A site built from loops poses an awkward chemical problem. On this enamine/imine deaminase, exposed backbone, small nonpolar side chains and charged groups lie close together, and an antibody Fv must fit them well enough to make up for the water it displaces. All structures here are computer models, and every effect on binding is predicted from them rather than measured.

Target sequence: MKTIINTVNAPAAIGPYSQANLANGVLYISGQIPVDPATGKLVEGIEKETHQVMKNLEAILTEAGMTFKNVVKASIFLKSMDDFAVMNDIYASYLDAESFPARETVQVSCLPKNVDIEISMIAHQD

Starting Fv: VH: QVQLVQSGAEVKKPGSSVKVSCKASGYSFTHFIFNWVRQAPGQGLEWMGRVIGHNGITDYAEKFKKRVTITADKSTSTAYMELSSLRSEDTAVYYCARESPDSFAFDYWGQGTLVTVSS VL: EIVLTQSPDFQSVTPKEKVTITCSANSALKEVYWYQQKPDQSPKLWVHGTSNLESGVPSRFSGSGSGTDFTLTINSLEAEDAATYYCHHGDSDLATFGGGTKVEIK

Modelled complex:
């Protein structure tokens, strides 16, 4: 049995997906792109993009009663690995250094809406 | 499958307004980004503006900004384009198109609505 | 403001010959989209992301380019390819089209 997680504080789903699904204490969060949920518009530039993606993830975690401390796996997709250092510094600033999730970071040919970054997360309830 | 069905052709007098509808149907998960594009006889495609169906936020081309109003009814998946102060050069086919969720391409187009402006 | 300039405006081409359509922007773009429009029909998305053919588009079509210069190519023109082709660029704020290129069979 799964519970669909939905919040107005993250971008609305505009396709055949949920913002997240909670099943057996595990939260599966859809990949977040840098859409500002208040305006529906993309932010631009890897610094602003990474901040917006992390804020979107945080809003979904909060709706499920969780925080970044609950995150066990993060998957990071970059348009260019040249952005890695800037992305990594900002990503780390949202997390507890004592409890980093497992992670992969890969370069891809293209992302939805031609953005520079997408991040998905899996989180476990305490 | 996604389908966009527009309202029928209209004949209007200069100085009046026209409101064209575009109903989305088929497989869709409630939210649409609608774009309006017109094509005068023998001419190219001209973007007029768009509306985000979820929240009603609009962007208009500068040329039309003072005369166009684009709206969306989220509950019926229907977009509307109203063009005021019509002139003879506004005679055109008006298209609605869906912006792809994956890019900025327009992946589905309505059949077009001919608006003829004549005295 | 982004301006897309297509060239040529018109081509009349012998069957089986190569067709080249260019789309030039006044500033660098991440990508363009291409549409095919036949008389009295709505445009159809033909190529997305500069080079990705839509489902059902024959492999004789290809898209390429980067920066300010983009190309749609038909390697061996067929009668059914006679149409007007438009390039398009969009972002979260605005969209713009090129002027179109009409392709006819000679």
């Amino acid at each position: 049995m799964k519970t669909i997680i939905n919040t107005v504080n993250a971008p609305a789903a505009i396709g055949p997906y949920s913002q997240a699904n909670l099943a057996n204490g595990v939260l599966y969060i859809s990949g977040q792109i840098p859409v500002d949920p208040a305006t529906g518009k993309l932010v631009e530039g890897i610094e602003k993009e990474t901040h917006q993606v992390m804020k979107n993830l945080e809003a979904i975690l909060t709706e499920a009663g969780m925080t970044f401390k609950n995150v066990v796996k993060a998957s990071i997709f970059l348009k260019s690995m040249d952005d890695f250092a800037v992305m990594n510094d900002i990503y780390a600033s949202y997390l507890d250094a004592e409890s980093f999730p497992a992670r992969e970071t890969v370069q891809v040919s293209c992302l939805p809406k031609n953005v520079d970054i997408e991040i998905s997360m899996i989180a476990h309830q305490d | 499958q996604v389908q966009l069905v527009q309202s029928g052709a209209e004949v209007k007098k200069p100085g009046s307004s026209v409101k064209v509808s575009c109903k989305a149907s088929g497989y869709s998960f409630t939210h649409f980004i609608f774009n309006w594009v017109r094509q005068a006889p023998g001419q190219g495609l001209e973007w007029m503006g768009r509306v985000i169906g979820h929240n009603g936020i609009t962007d208009y081309a500068e040329k039309f900004k003072k005369r166009v109003t684009i709206t969306a009814d989220k509950s019926t998946s229907t977009a509307y384009m109203e063009l005021s102060s019509l002139r003879s050069e506004d005679t055109a086919v008006y298209y609605c198109a869906r912006e792809s969720p994956d890019s900025f391409a327009f992946d589905y187009w309505g059949q077009g609505t001919l608006v003829t402006v004549s005295s | 403001e982004i301006v897309l300039t297509q060239s040529p405006d018109f081509q009349s081409v012998t069957p089986k010959e190569k067709v080249t359509i260019t789309c030039s922007a006044n500033s660098a773009l991440k990508e363009v989209y291409w549409y095919q429009q036949k008389p009295d029909q709505s445009p159809k998305l033909w190529v997305h992301g500069t080079s990705n053919l839509e489902s059902g588009v024959p492999s004789r079509f290809s898209g390429s380019g980067s920066g300010t210069d983009f190309t749609l190519t038909i390697n061996s023109l067929e009668a059914e390819d006679a149409a007007t082709y438009y390039c398009h660029h969009g972002d979260s704020d605005l969209a713009t089209f090129g002027g179109g290129t009409k392709v006819e069979i000679k």

Numbering is sequential along each chain, with binder residues marked VH or VL. The parent is the best design so far, initially the starting Fv, which cannot be placed reliably on the target.

## Mutant 1

Following VH S100W and S103W in CDR-H3, the complex shows impaired predicted binding. Two small hydroxyl side chains become bulky indoles, which may crowd the loop, but neither design docks reliably enough to tell.

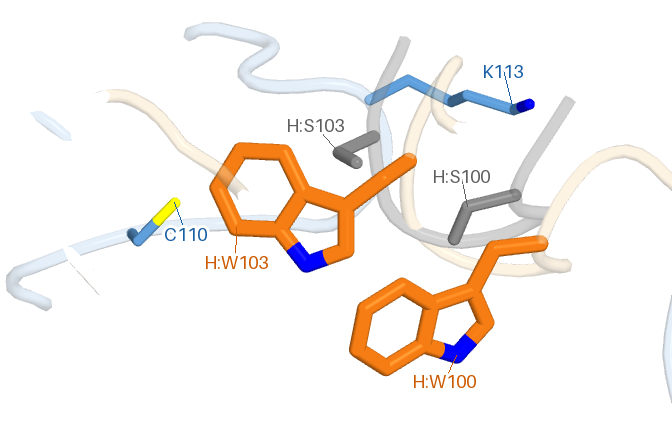
VH S100W and S103W with target C110 and K113, showing old side chains in gray, new ones in orange and target residues in blue. Throughout, dashed lines are the polar contacts of just the one model drawn; the discussion ignores those that don't recur across predictions.

## Mutant 2

The complex bearing VH I33S is predicted to be looser than the parent's. CDR-H1 trades a branched hydrocarbon for a small polar group. The placement stays uncertain, so no particular contact can be blamed.

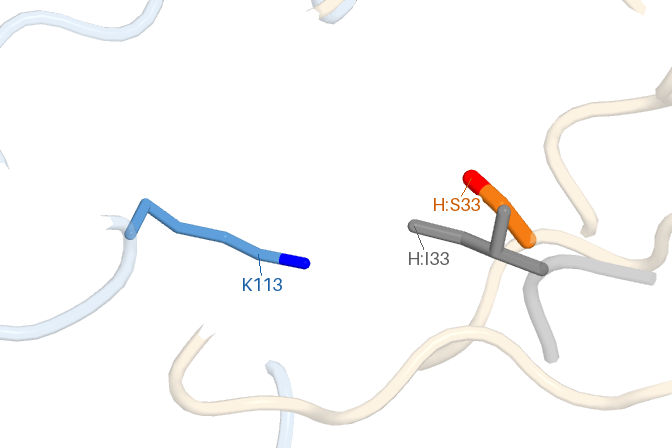
VH I33S with target K113.

## Mutant 3

VH H31A is a probable impairment in the models. It removes an imidazole capable of hydrogen bonding from CDR-H1, though there is no dependable pose in which to trace the effect.

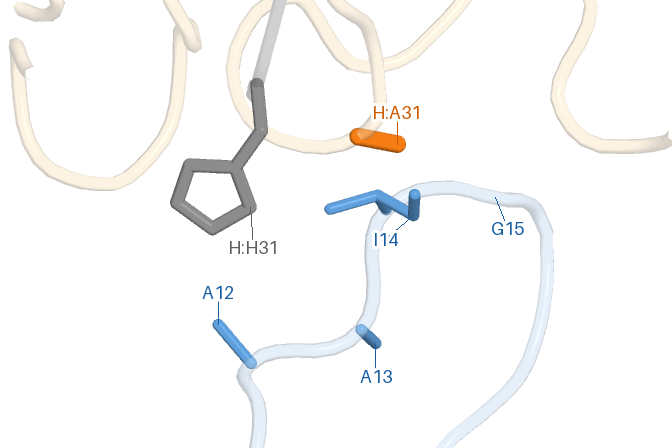
VH H31A with target A12 to G15.

## Mutant 4

The VH I57T variant is predicted to be a worse binder than the parent. Threonine keeps the branching at this CDR-H2 position but is smaller and more polar. Docking remains unresolved and offers no explanation.

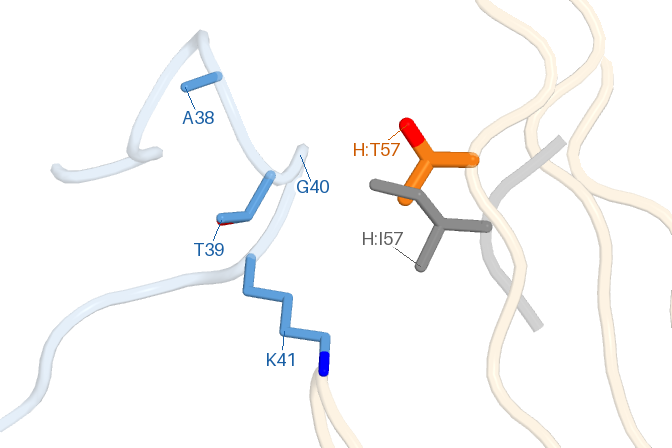
VH I57T with target A38 to K41.

## Mutant 5

Given VH P101T and VL S92K, the variant is expected to fall short of the parent. CDR-H3 loses a backbone constraint and CDR-L3 gains a positive charge. No clear pose emerges, and the effects cannot be separated.

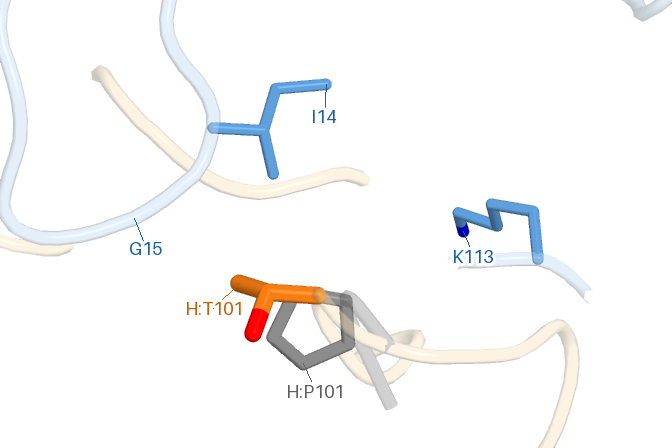
VH P101T with target I14, G15 and K113.

## Mutant 6

Following VH I57T, VH S100G and VL S92A, predicted binding is impaired. Removing a hydroxyl from each third CDR fails to rescue I57T, already unfavorable alone, and the orientation remains undefined.

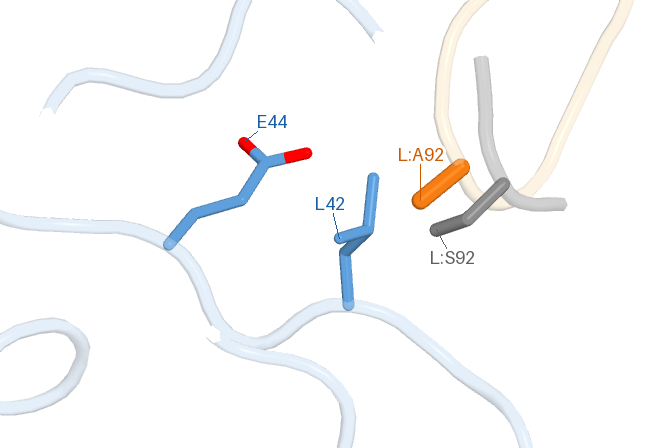
VL S92A with target L42 and E44.

## Mutant 7

The complex bearing VH Y27E, I57A and D102I is modelled as looser than the parent's. CDR-H1 gains an acid, CDR-H2 loses nonpolar bulk and CDR-H3 loses an acid, with no trustworthy contacts to apportion the result.

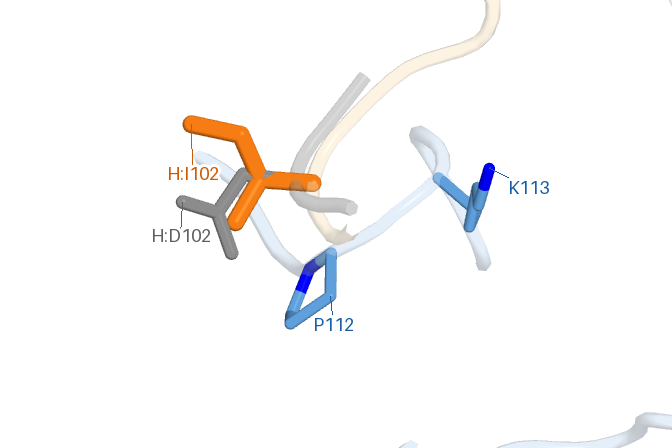
VH D102I with target P112 and K113.

## Mutant 8

VH H54E is a large predicted improvement and becomes the parent. The Fv now adopts a defined pose, with the new CDR-H2 glutamate resting against target A12. Elsewhere, VH D59 and VL D93 can be paired with the target's lysine-bearing loop around K41, while CDR-H3 meets target K113.

The single substitution earns the credit, but touching one alanine hardly explains so large a gain. Added negative charge may suit a site with two exposed lysines, although VH E54 forms no salt bridge itself.

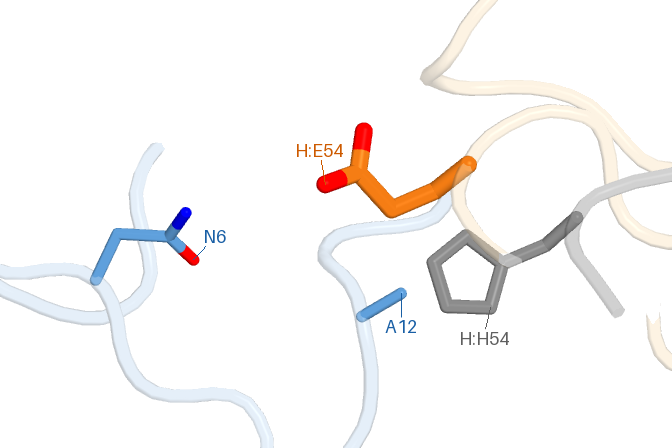
VH H54E with target N6 and A12.

## Mutant 9

The VH I57M, D59G and F104R variant is predicted to be a far worse binder than the parent, and its pose becomes uncertain. In the parent, VH I57 lies against target T39, VH D59 forms a salt bridge with target K41, and VH F104 nestles against target L42 and K113. Deleting the acid and putting a cation beside a lysine are both plausible costs, but neither is tested alone.

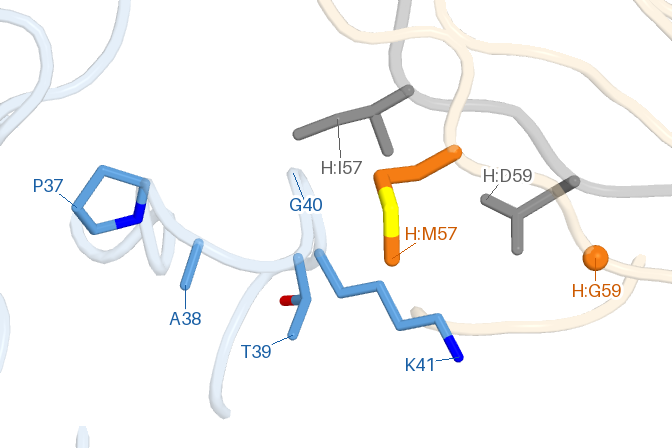
VH I57M and D59G with target P37 to K41.

## Mutant 10

Given VH D102F, the variant is expected to roughly equal the parent, which is retained. Aspartate and phenylalanine make the same backbone-to-backbone hydrogen bond with target K113. This CDR-H3 position appears to work through its main chain, which would explain why such different side chains are tolerated.

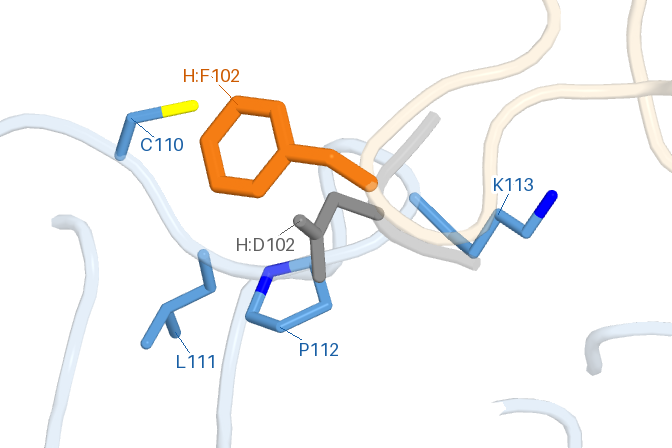
VH D102F with target C110 to K113.

## Mutant 11

Following VH I33F and I57R, predicted binding is severely impaired and the defined pose disappears. The parent's isoleucines contact target I14 and T39, respectively. A ring may fit the first space poorly, while arginine brings positive charge toward the loop carrying target K41. Either could be responsible.

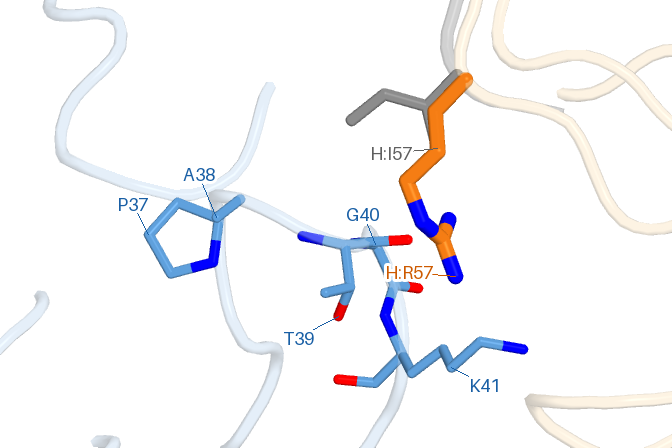
VH I57R, laid onto the parent's pose, with target P37 to K41.

## Mutant 12

The complex bearing VH R50S, VH P101A and VL E31L is predicted to be far looser than the parent's. VH R50 sits near the like charge of target K41, so removing it might seem helpful. However, the mutant also replaces VH P101, which contacts target G15, and VL E31, which grazes target N114. It no longer docks reliably, and the value of removing the arginine alone remains unknown.

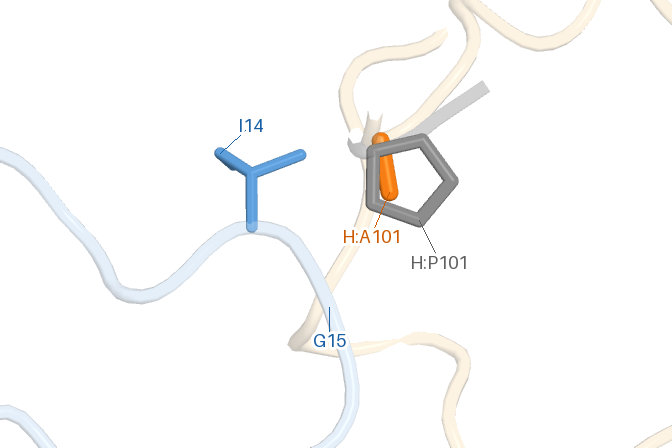
VH P101A with target I14 and G15.

## Mutant 13

VH I57D and D102S with VL K30R amount to a large predicted impairment, leaving no settled pose. The parent uses VH I57 against target T39, while VL K30 in CDR-L1 contacts target N114 and hydrogen-bonds to its backbone. Since VH 102 tolerated phenylalanine, the other two substitutions are likelier suspects, though this is only an inference.

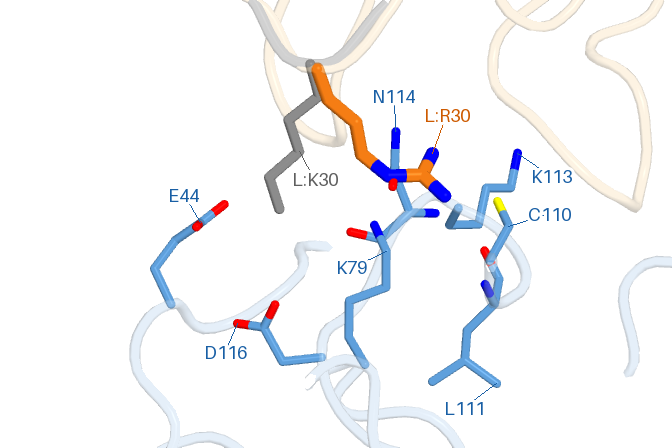
VL K30R, laid onto the parent's pose, with target residues including K113, N114 and D116.

## Mutant 14

The VH Y27H and N55Y variant is predicted to be a worse binder than the parent, and the pose shifts. VH N55 only brushes target P37, whereas the tyrosine covers target P37, T39 and G40 and hydrogen-bonds to the backbone of target A12. VL K30 also gains a salt bridge with target D116.

The losses fall on CDR-H1. VH Y27 contacts target G15 and P16 and bonds to the G15 backbone, but histidine makes no lasting contact. VH H31 loses its own bond to that backbone, and VH I33 leaves target I14. These losses apparently outweigh the gains.

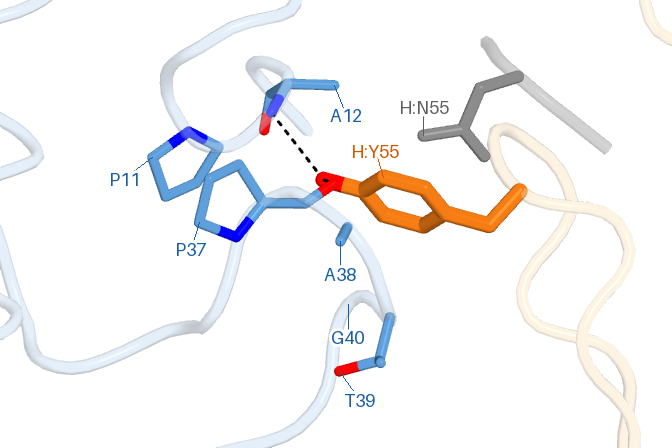
VH N55Y with target residues including A12, P37, T39 and G40.

## Mutant 15

Given VH F34Y and P101D, the variant is expected to surpass the parent, and both substitutions are carried forward. VH 34 makes no steady target contact with either ring. VH D101 touches target I14 as well as G15, where proline reaches only G15. The gain comes despite VH Y27 losing target P16 and VH I33 losing target I14. Closer CDR-H3 fit, added negative charge or an indirect effect of the tyrosine could each contribute.

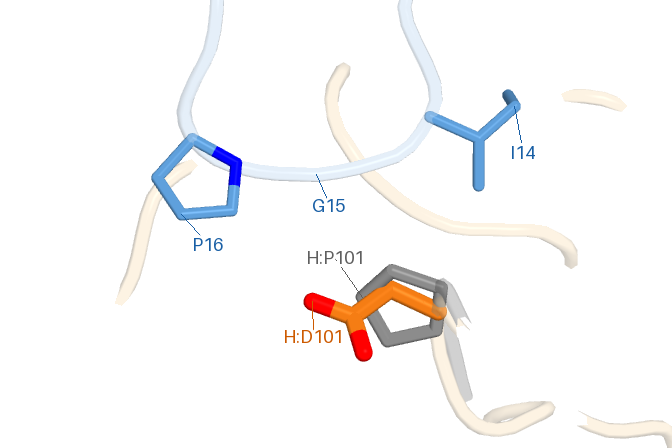
VH P101D with target I14, G15 and P16.

## Mutant 16

Following VH I52L, VH D101Y and VL D93E, predicted binding is greatly impaired. VH L52 lies against target I14, which isoleucine only skims along with G40. VH Y101 keeps the contacts with target I14 and G15, and VL K30 gains a salt bridge with target D116.

The clearest loss is in CDR-L3, where VL E93 still touches target K41 but no longer forms the salt bridge made by aspartate. One extra methylene may misplace the carboxylate, although losing the acid at VH 101 could also matter.

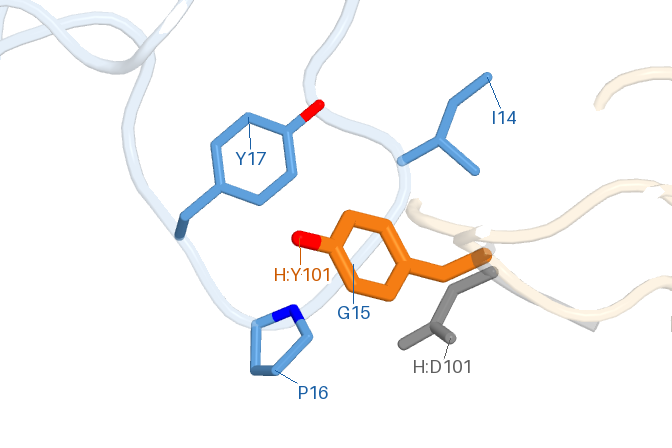
VH D101Y with target I14 to Y17.

## Mutant 17

The complex bearing VH D102E, VL G90A and VL A95S is predicted to be tighter than the parent's, and all three are kept. VH E102 preserves the main-chain hydrogen bond with target K113, and neither CDR-L3 position steadily touches the target before or after. The contacts do not explain the gain, which may reflect better support for the loops.

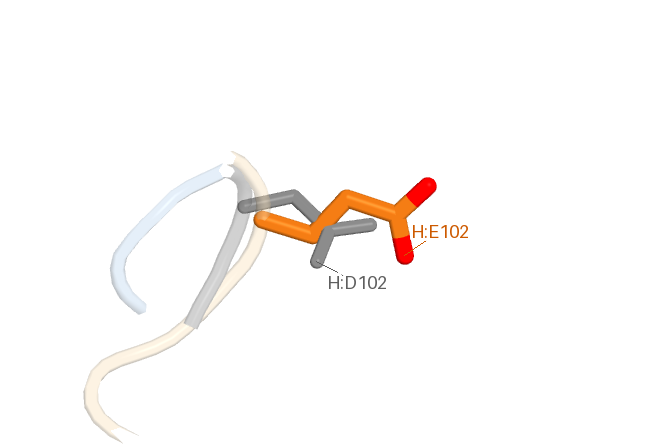
VH D102E, with no target residue close enough to be drawn.

## The resulting design and the site's preferences

Mutant 17 is the best design overall, with a confidently modelled interface and far better predicted binding than the start. It carries VH F34Y, H54E, P101D and D102E, together with VL G90A and A95S.

Final Fv: VH: QVQLVQSGAEVKKPGSSVKVSCKASGYSFTHFIYNWVRQAPGQGLEWMGRVIGENGITDYAEKFKKRVTITADKSTSTAYMELSSLRSEDTAVYYCARESDESFAFDYWGQGTLVTVSS VL: EIVLTQSPDFQSVTPKEKVTITCSANSALKEVYWYQQKPDQSPKLWVHGTSNLESGVPSRFSGSGSGTDFTLTINSLEAEDAATYYCHHADSDLSTFGGGTKVEIK

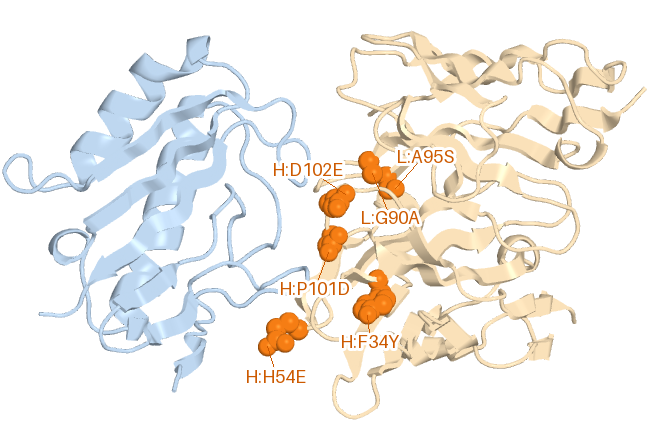
The whole final complex, with the target in pale blue, the binder in pale orange and side chains that differ from the start as orange spheres.

The predictions favor carboxylates placed to meet the target's lysines: VH D59 and VL D93 for K41, and VH E99 for K113. Target K113 is also held by hydrogen bonds involving the backbone at VH S100, E102 and S103, and the side chain at VH 102 has some freedom. Glutamate at VH 54, beside target A12, is the one substitution shown to help on its own.

Around these charges, the models favor moderate nonpolar contacts: VH I33 against target I14, which it touches again in the final complex, VH I57 against target T39, and VH F104 against target L42 and K113. VH D101 fits beside target I14 and G15. Exposed target backbone is met by polar partners, with VH H31 at G15, VL S92 at L42 and VL K30 at N114.

The predictions argue against replacing VH H31, I33 or I57. More tentatively, because the evidence comes from combined substitutions, they disfavor adding cations near the target's lysines, removing or lengthening the acids that pair with target K41, and gaining contacts elsewhere at the expense of CDR-H1's hold on target I14 and G15.